Designing a nanobody against the Holliday junction nuclease RuvC

A surface that mixes oily and charged side chains poses a chemical problem: a binder has to cover the nonpolar parts without stranding the charges away from water or a partner. The site considered here was such a surface, on the Holliday junction nuclease RuvC from an unclassified Caudoviricetes phage. All structures were predicted, and each outcome came from comparing computed scores for the interface, with nothing measured.

The target sequence: MNDECFRIVGIDPGSHCFGISVIDYDFEKKKFILRHAETFHANRVLTETSMELVLGDRGARHSKCREFLIERLNYFAPQLVSCESAYMKLKFVSAFQSLVEGIVMAREAVWAYKNTLPLFLIDPPTAKKAVGAPGRGGDKESVRKAIKLLIKEKKLLVDDDVVIDDLDEHSIDSIAIGFWLCLKWQLELQGII

The starting nanobody: QVQLVESGGGLVRPGGSLRLSCAASGSDFSFLAMGWYRQAPGKQRELVARILLGGFIKYADSVKGRFTISRDNAKNAVYLQMNSLKPEDTAVYYCNALDLQGGEENYWGQGTQVTVSS

Backbone model:
Amino acid sequence: MNDECFRIVGIDPGSHCFGISVIDYDFEKKKFILRHAETFHANRVLTETSMELVLGDRGARHSKCREFLIERLNYFAPQLVSCESAYMKLKFVSAFQSLVEGIVMAREAVWAYKNTLPLFLIDPPTAKKAVGAPGRGGDKESVRKAIKLLIKEKKLLVDDDVVIDDLDEHSIDSIAIGFWLCLKWQLELQGII
Amino acid sequence: QVQLVESGGGLVRPGGSLRLSCAASGSDFSFLAMGWYRQAPGKQRELVARILLGGFIKYADSVKGRFTISRDNAKNAVYLQMNSLKPEDTAVYYCNALDLQGGEENYWGQGTQVTVSS
Repeated sequence: MNDECFRIVGIDPGSHCFGISVIDYDFEKKKFILRHAETFHANRVLTETSMELVLGDRGARHSKCREFLIERLNYFAPQLVSCESAYMKLKFVSAFQSLVEGIVMAREAVWAYKNTLPLFLIDPPTAKKAVGAPGRGGDKESVRKAIKLLIKEKKLLVDDDVVIDDLDEHSIDSIAIGFWLCLKWQLELQGII
Repeated sequence: QVQLVESGGGLVRPGGSLRLSCAASGSDFSFLAMGWYRQAPGKQRELVARILLGGFIKYADSVKGRFTISRDNAKNAVYLQMNSLKPEDTAVYYCNALDLQGGEENYWGQGTQVTVSS
């Protein structure tokens, strides 16, 4: 029997640490399955001196994140992609600027993968609420605990090789971002919206 | 605010074909889930075909195998090819757009009449 699934990738953008998650909807089981989550560490990859001279340190990291994201999108071949939105509560202009640059890079990578595919943006509080975590006021483990509860209650299945406690915060956040879009798509599938 | 304009309706004999078109404007078409609904006199509006986000397509059971929905993002358009038409397909056909990036608002066209009659 052919295992037909609908695949969603969630993105937690950043120039130093770039998180992605892969969640499938299994039409036979009528359940979402977390297939993969990882963090790409752009700050740990050697940068060519000419790239840093032309683009600056932040630009060079964004270029590496772009290459990573394009490769993963082509490999995983998702039908939908979501990404963290720009968030005006950042204290420093350079942090906000870096986030906006990362989102533009993510949109361009999605365009390179499939030029008809929109990039869905979601603010962090709303993504956290989608997994059942506090949108505001939670500690850094609140999202992980919420995801573990979803798995315990079988509202989110998980592949055997994905160990939630081994994932860092960027991978964890990308799961929430992806799951938000999963729930939105499920409502559309069910005709509720 | 999304504007939808349907065209292509008309009178056709049973077994015939029609192709409906819907042009969308006023928003980024790539964020729109597009569909066709119909309403016969005295009945509630019903789904005919819909392209969900990401390309998954749903058809009403009554039209499967006879109708084909498609979209052309370059032209901001969605189409409904209707083959093997039956008298029970007679209805006003409405284009629908759901803007999933905004407030999840539904937009409707004016409707186009399809009449299948001897």

Residues are numbered sequentially along each chain, without an antibody numbering scheme. In the binder's CDR1, S30 lay against target P118, and F31 covered target P118, L119 and F120. In CDR2, L52, L53 and F56 met a largely hydrophobic patch, and K58 hydrogen bonded to the backbone of target L189. In CDR3, L98 touched target I193, while L100 and E104 met target K184. Each candidate was made from the running best and compared with it.

The first candidate, E104D, was predicted to strengthen binding. The glutamate in CDR3 had formed a salt bridge with target K184, and the aspartate kept it, while binder L100 gained a contact with target F120. Aspartate is one methylene shorter, so it may have held the same charge pair with less flexibility to give up. This candidate became the running best.

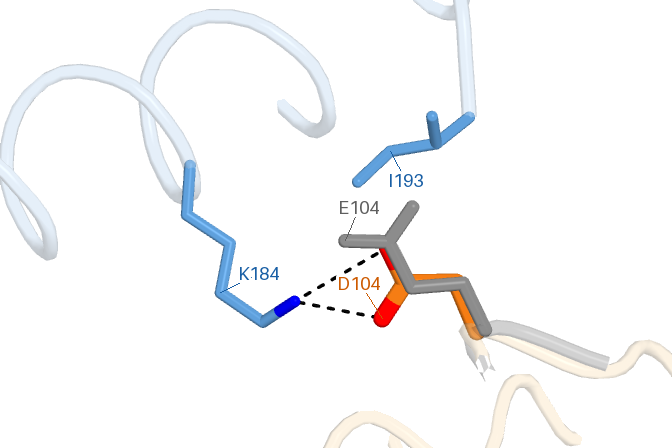
E104D beside target K184 and I193, with the old side chain in gray, the new one in orange and target residues in blue. In every panel, a dashed line is a polar contact in that particular model; a bond that most other predictions lack is treated as absent in the text.

With F31I, computed binding went down sharply. The phenylalanine had rested across target P118, L119 and F120, but with isoleucine the model could not place the binder reliably, so there were no new contacts to read. A short, branched side chain was probably a poor replacement for the broad face of a ring.

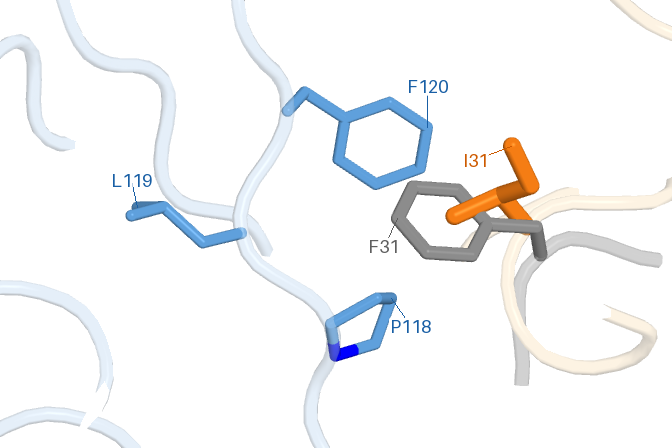
F31I with target P118, L119 and F120.

The pair S30N and L53F was inferior by the score. Serine 30 had lain against target P118, whereas asparagine only grazed P118 and T116. At binder position 53, phenylalanine kept the leucine's contacts with target L80 and F120 and its backbone hydrogen bond to E188, but lost the one to W185. Binder R50 gained a salt bridge with target E188. This comparison alone could not divide the loss between the substitutions.

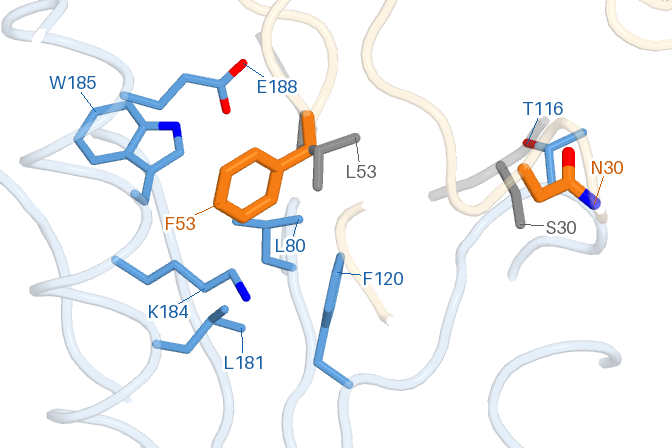
S30N and L53F among target residues including L80, T116, F120, W185 and E188.

D104S was predicted to weaken binding. The salt bridge with target K184 became a hydrogen bond, and binder L100 lost its contact with target F120 while gaining a backbone hydrogen bond to K184. A neutral hydroxyl apparently could not make up for a negative charge facing the lysine, and the aspartate stayed.

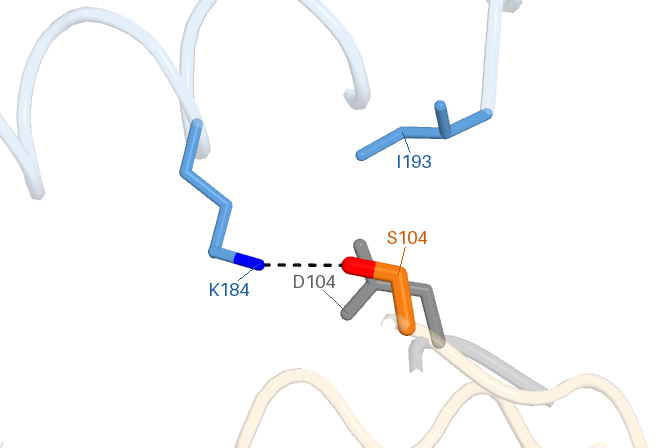
D104S near target K184 and I193.

L98N made the nanobody less likely to bind, by the model. This CDR3 leucine had leaned on target I193, and the asparagine hydrogen bonded to target E188 instead. Meanwhile binder L53 lost its backbone hydrogen bond to that glutamate. A polar group must shed water to make a new bond, so the exchange may have returned less than it cost.

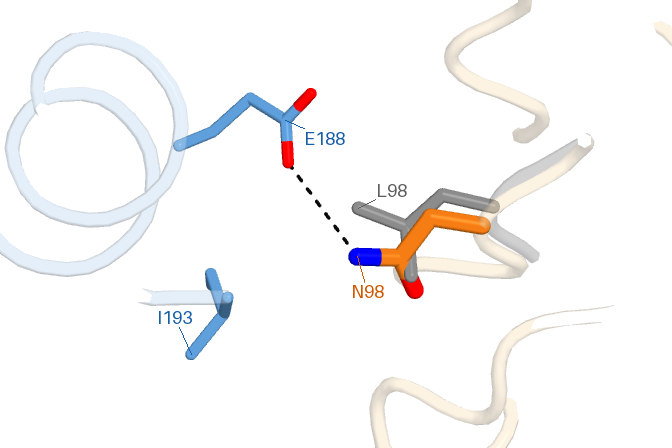
L98N with target E188 and I193.

On its own, L53F was predicted to be very damaging. The contacts did not explain this: the ring still met target L80 and F120, the backbone bonds to W185 and E188 survived, and binder R50 and L98 gained contacts with E188. The ring may have been too bulky to sit comfortably. Since the earlier pair had lost less, S30N seemed to have softened the damage in that setting.

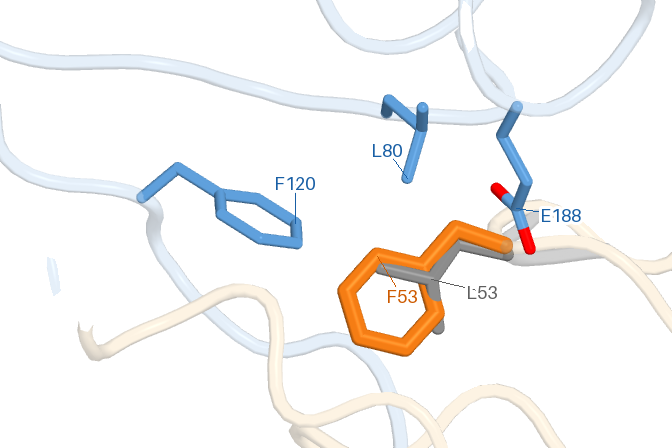
L53F with target L80, F120 and E188.

D99R lowered computed binding greatly. The aspartate in CDR3 had made no lasting contact with the target, yet the arginine variant yielded no trustworthy arrangement of the complex. One possibility is that D99 helped shape the loop carrying binder L98 and L100, and that a long side chain of opposite charge disturbed it.

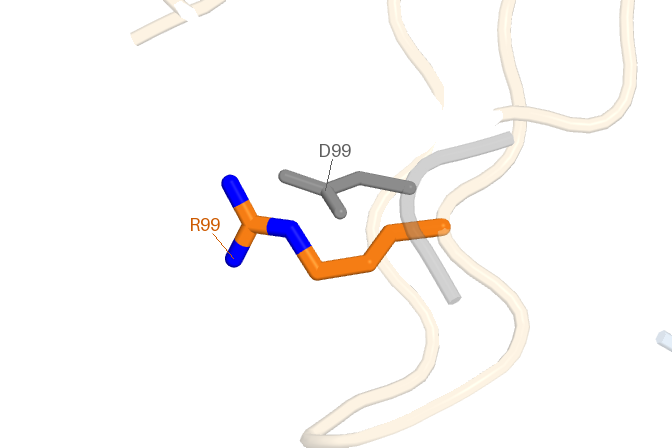
D99R laid onto the earlier design's pose, with no target residue near enough to draw.

The candidate carrying F31L was far inferior by the score. Leucine reached target P118 and F120 but, unlike phenylalanine, missed L119. Binder S30 also came away from target P118, and binder L100 from target F120, although binder Q101 gained a hydrogen bond to the backbone of target L121. Together with F31I, this suggested that hydrophobicity alone was insufficient and that the ring's shape mattered.

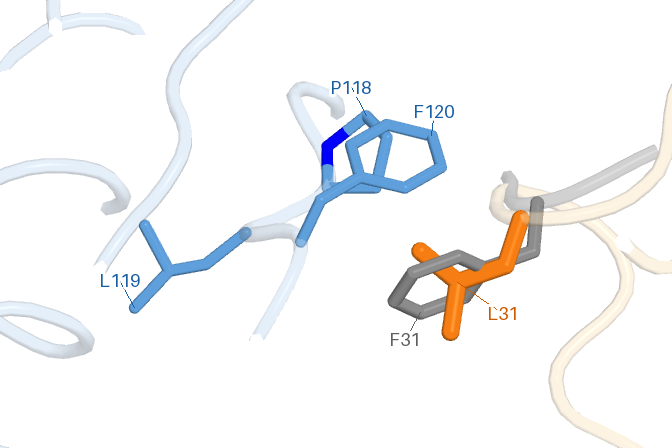
F31L beside target P118, L119 and F120.

Combining S30G with F31S was predicted to weaken binding. Glycine 30 only brushed target P118, and serine 31 retained just F120 from the stretch that the ring had covered. Binder L100 lost target F120, while binder Q101 moved against it and bonded to the backbone of target L121. The loss was milder than with F31I or F31L, perhaps because small residues let the loop adjust, but neither substitution was tested alone.

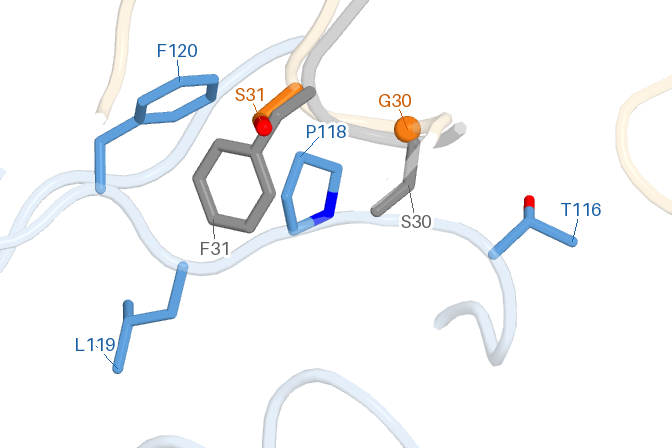
S30G and F31S with target T116, P118, L119 and F120.

Computed binding fell with L52I. The CDR2 leucine had nestled against target E188 and L189, and isoleucine kept only E188. These side chains are isomers, so the likely cause was shape: moving the branch nearer the backbone seemed to withdraw nonpolar surface from the target's leucine.

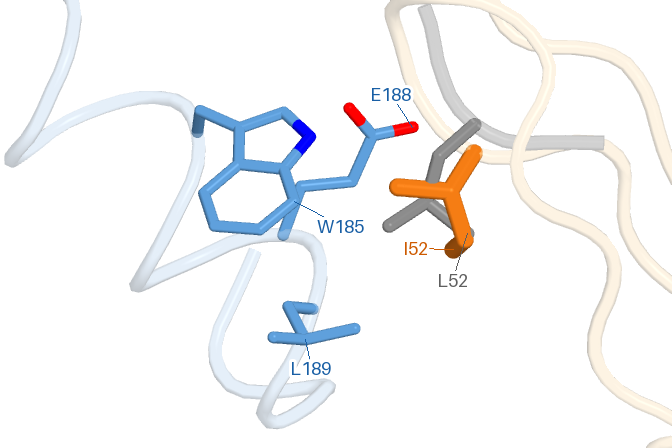
L52I near target W185, E188 and L189.

L53I was predicted to strengthen binding greatly. Isoleucine preserved the contacts with target L80 and F120 and the backbone hydrogen bonds to W185 and E188, and it also pressed against E188. That glutamate gained a salt bridge from binder R50 and a contact from binder L98. Both had also appeared with L53F, so they could not explain the gain by themselves. Plausibly the compact, beta-branched side chain fitted the space and steadied the bonded backbone. The running best now carried E104D and L53I.

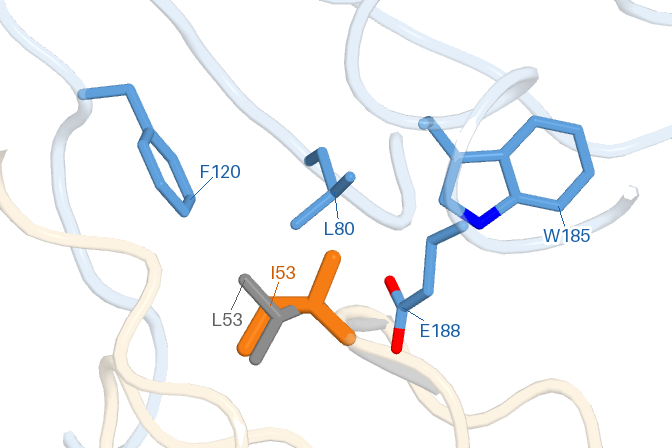
L53I with target L80, F120, W185 and E188.

S30W left the nanobody much less likely to bind, by the model. Where serine had touched target P118, tryptophan covered both P118 and T116, and binder N73 lost its own contact with T116. Binder Q101 bonded to the backbone of target L121, as it had in the F31L and F31S candidates. The large indole may have nudged the binder into a less favorable position.

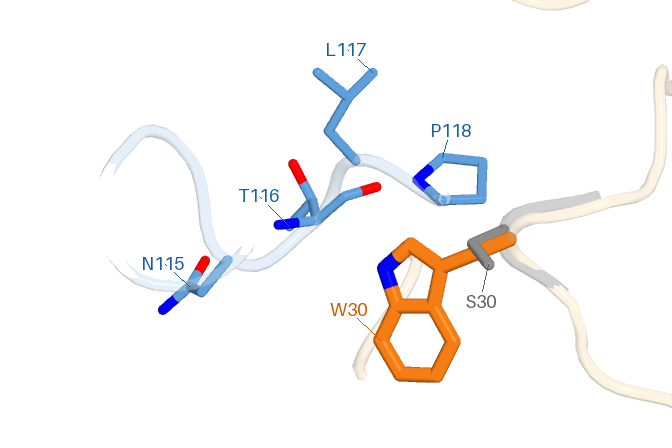
S30W beside target N115, T116, L117 and P118.

F31Y was predicted to be tolerated, with binding about unchanged. Tyrosine kept the ring's contacts with target P118, L119 and F120, and added hydrogen bonds to target R107 and the backbone of L119. Those bonds may have only repaid the cost of taking the hydroxyl out of water. The running best kept its phenylalanine.

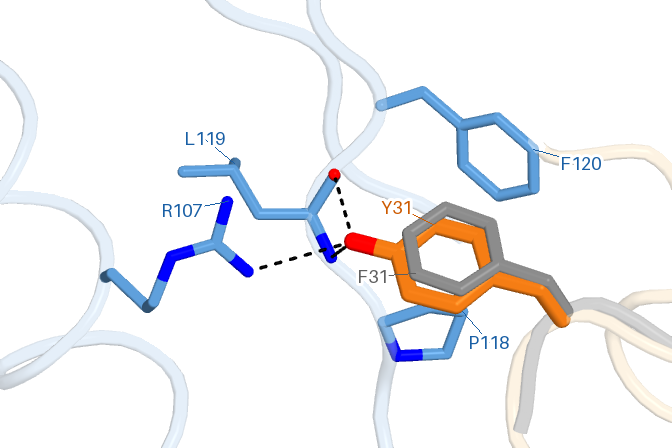
F31Y with target R107, P118, L119 and F120.

The I51L candidate proved inferior by the score. Both the old and new CDR2 residues made only glancing contact with target E188, but the salt bridge from neighboring binder R50 to E188 disappeared. The effect was probably indirect, with isoleucine helping to hold its neighbors in position.

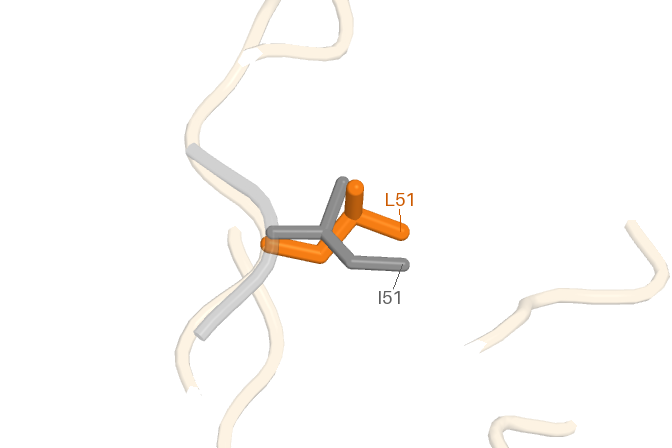
I51L, with no target residue close enough to appear.

L52N was predicted to weaken binding severely. The leucine had sat against target E188 and L189, and with asparagine the model found no dependable placement for the binder. An amide of similar size would presumably be poorly satisfied on this largely oily surface. Both a change of shape and a change of polarity had thus been unfavorable here.

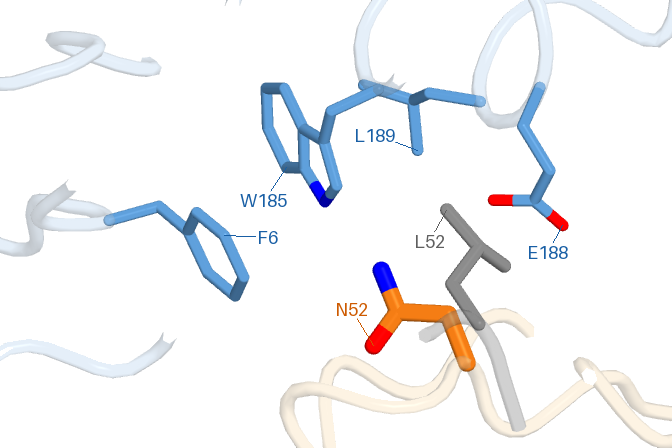
L52N with target F6, W185, E188 and L189.

With G102R, computed binding went down. The CDR3 glycine had skimmed target K184, and arginine found no consistent partner. A positive charge near that lysine may have been unfavorable, or the loop may have needed glycine's backbone freedom. The contacts could not distinguish these explanations.

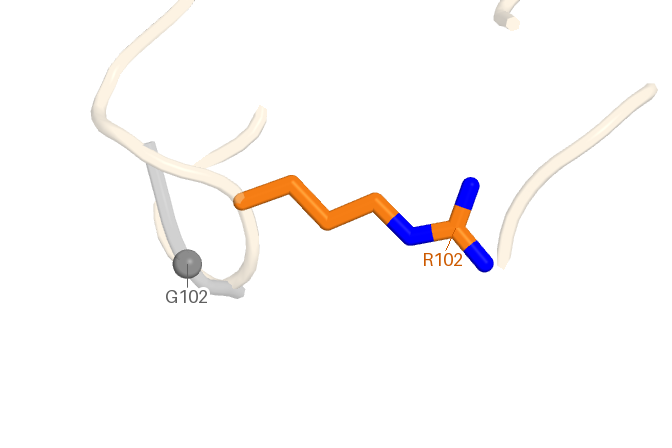
G102R, with no target residue within drawing range.

F31Y and L100Y together were predicted to be advantageous. Tyrosine 31 again added hydrogen bonds to target R107 and the L119 backbone. In CDR3, leucine 100 had touched target F120 and K184. Tyrosine kept those contacts, extended to L181 and E188, hydrogen bonded to E188 and made a backbone hydrogen bond to K184. Binder R50 also settled against target E188. Because F31Y alone had been neutral in the same background, the gain probably came from L100Y, whose ring and hydroxyl could serve both nonpolar and charged neighbors, although cooperation between the tyrosines remained possible. Both substitutions were kept.

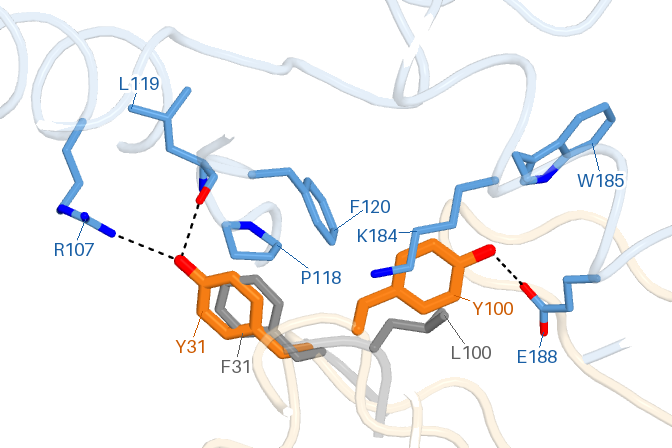
F31Y and L100Y among target R107, P118, L119, F120, K184, W185 and E188.

The best design overall carried F31Y, L53I, L100Y and E104D. It was far superior to the starting nanobody by the score, and its interface was predicted with confidence.

Its sequence: QVQLVESGGGLVRPGGSLRLSCAASGSDFSYLAMGWYRQAPGKQRELVARILIGGFIKYADSVKGRFTISRDNAKNAVYLQMNSLKPEDTAVYYCNALDYQGGDENYWGQGTQVTVSS

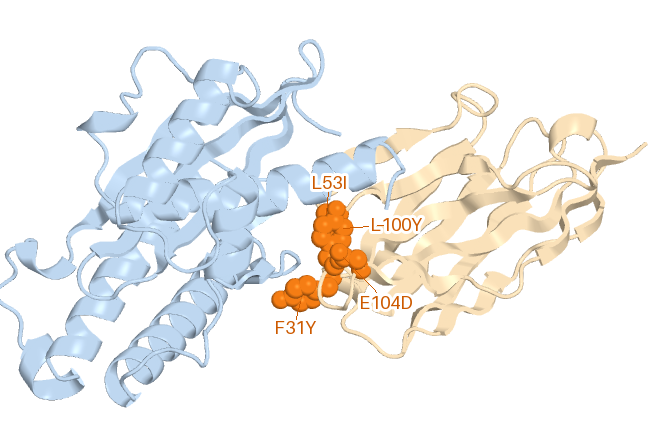
The whole final complex, with the target in pale blue, the binder in pale orange and side chains that differ from the start as orange spheres.

The predictions favored a binder that covered this target's nonpolar surface with closely fitted side chains and gave its charges partners. At binder position 31 they favored an aromatic ring, phenylalanine or tyrosine, across target P118 to F120. In CDR2 they preferred leucine at 52 against target L189 and isoleucine at 53 against target L80 and F120, with the backbone bonded to W185 and E188. Binder R50 paired with target E188, F56 covered target F6, F27, W185 and L189, and K58 bonded to the target backbone, though these binder positions were never varied. In CDR3 the predictions favored a nonpolar leucine at 98, a tyrosine at 100 (tested only alongside Y31) and a short acidic residue at 104 facing target K184.

They argued against great bulk at binder position 30, an aliphatic replacement at 31, phenylalanine at 53, a polar amide at 52 or 98, and loss of the charge at 104. They also favored keeping binder I51, D99 and G102, although these scarcely met the target, if at all. Even leucine and isoleucine were not interchangeable at 51, 52 or 53, and added contacts alone were no guarantee of better predicted binding.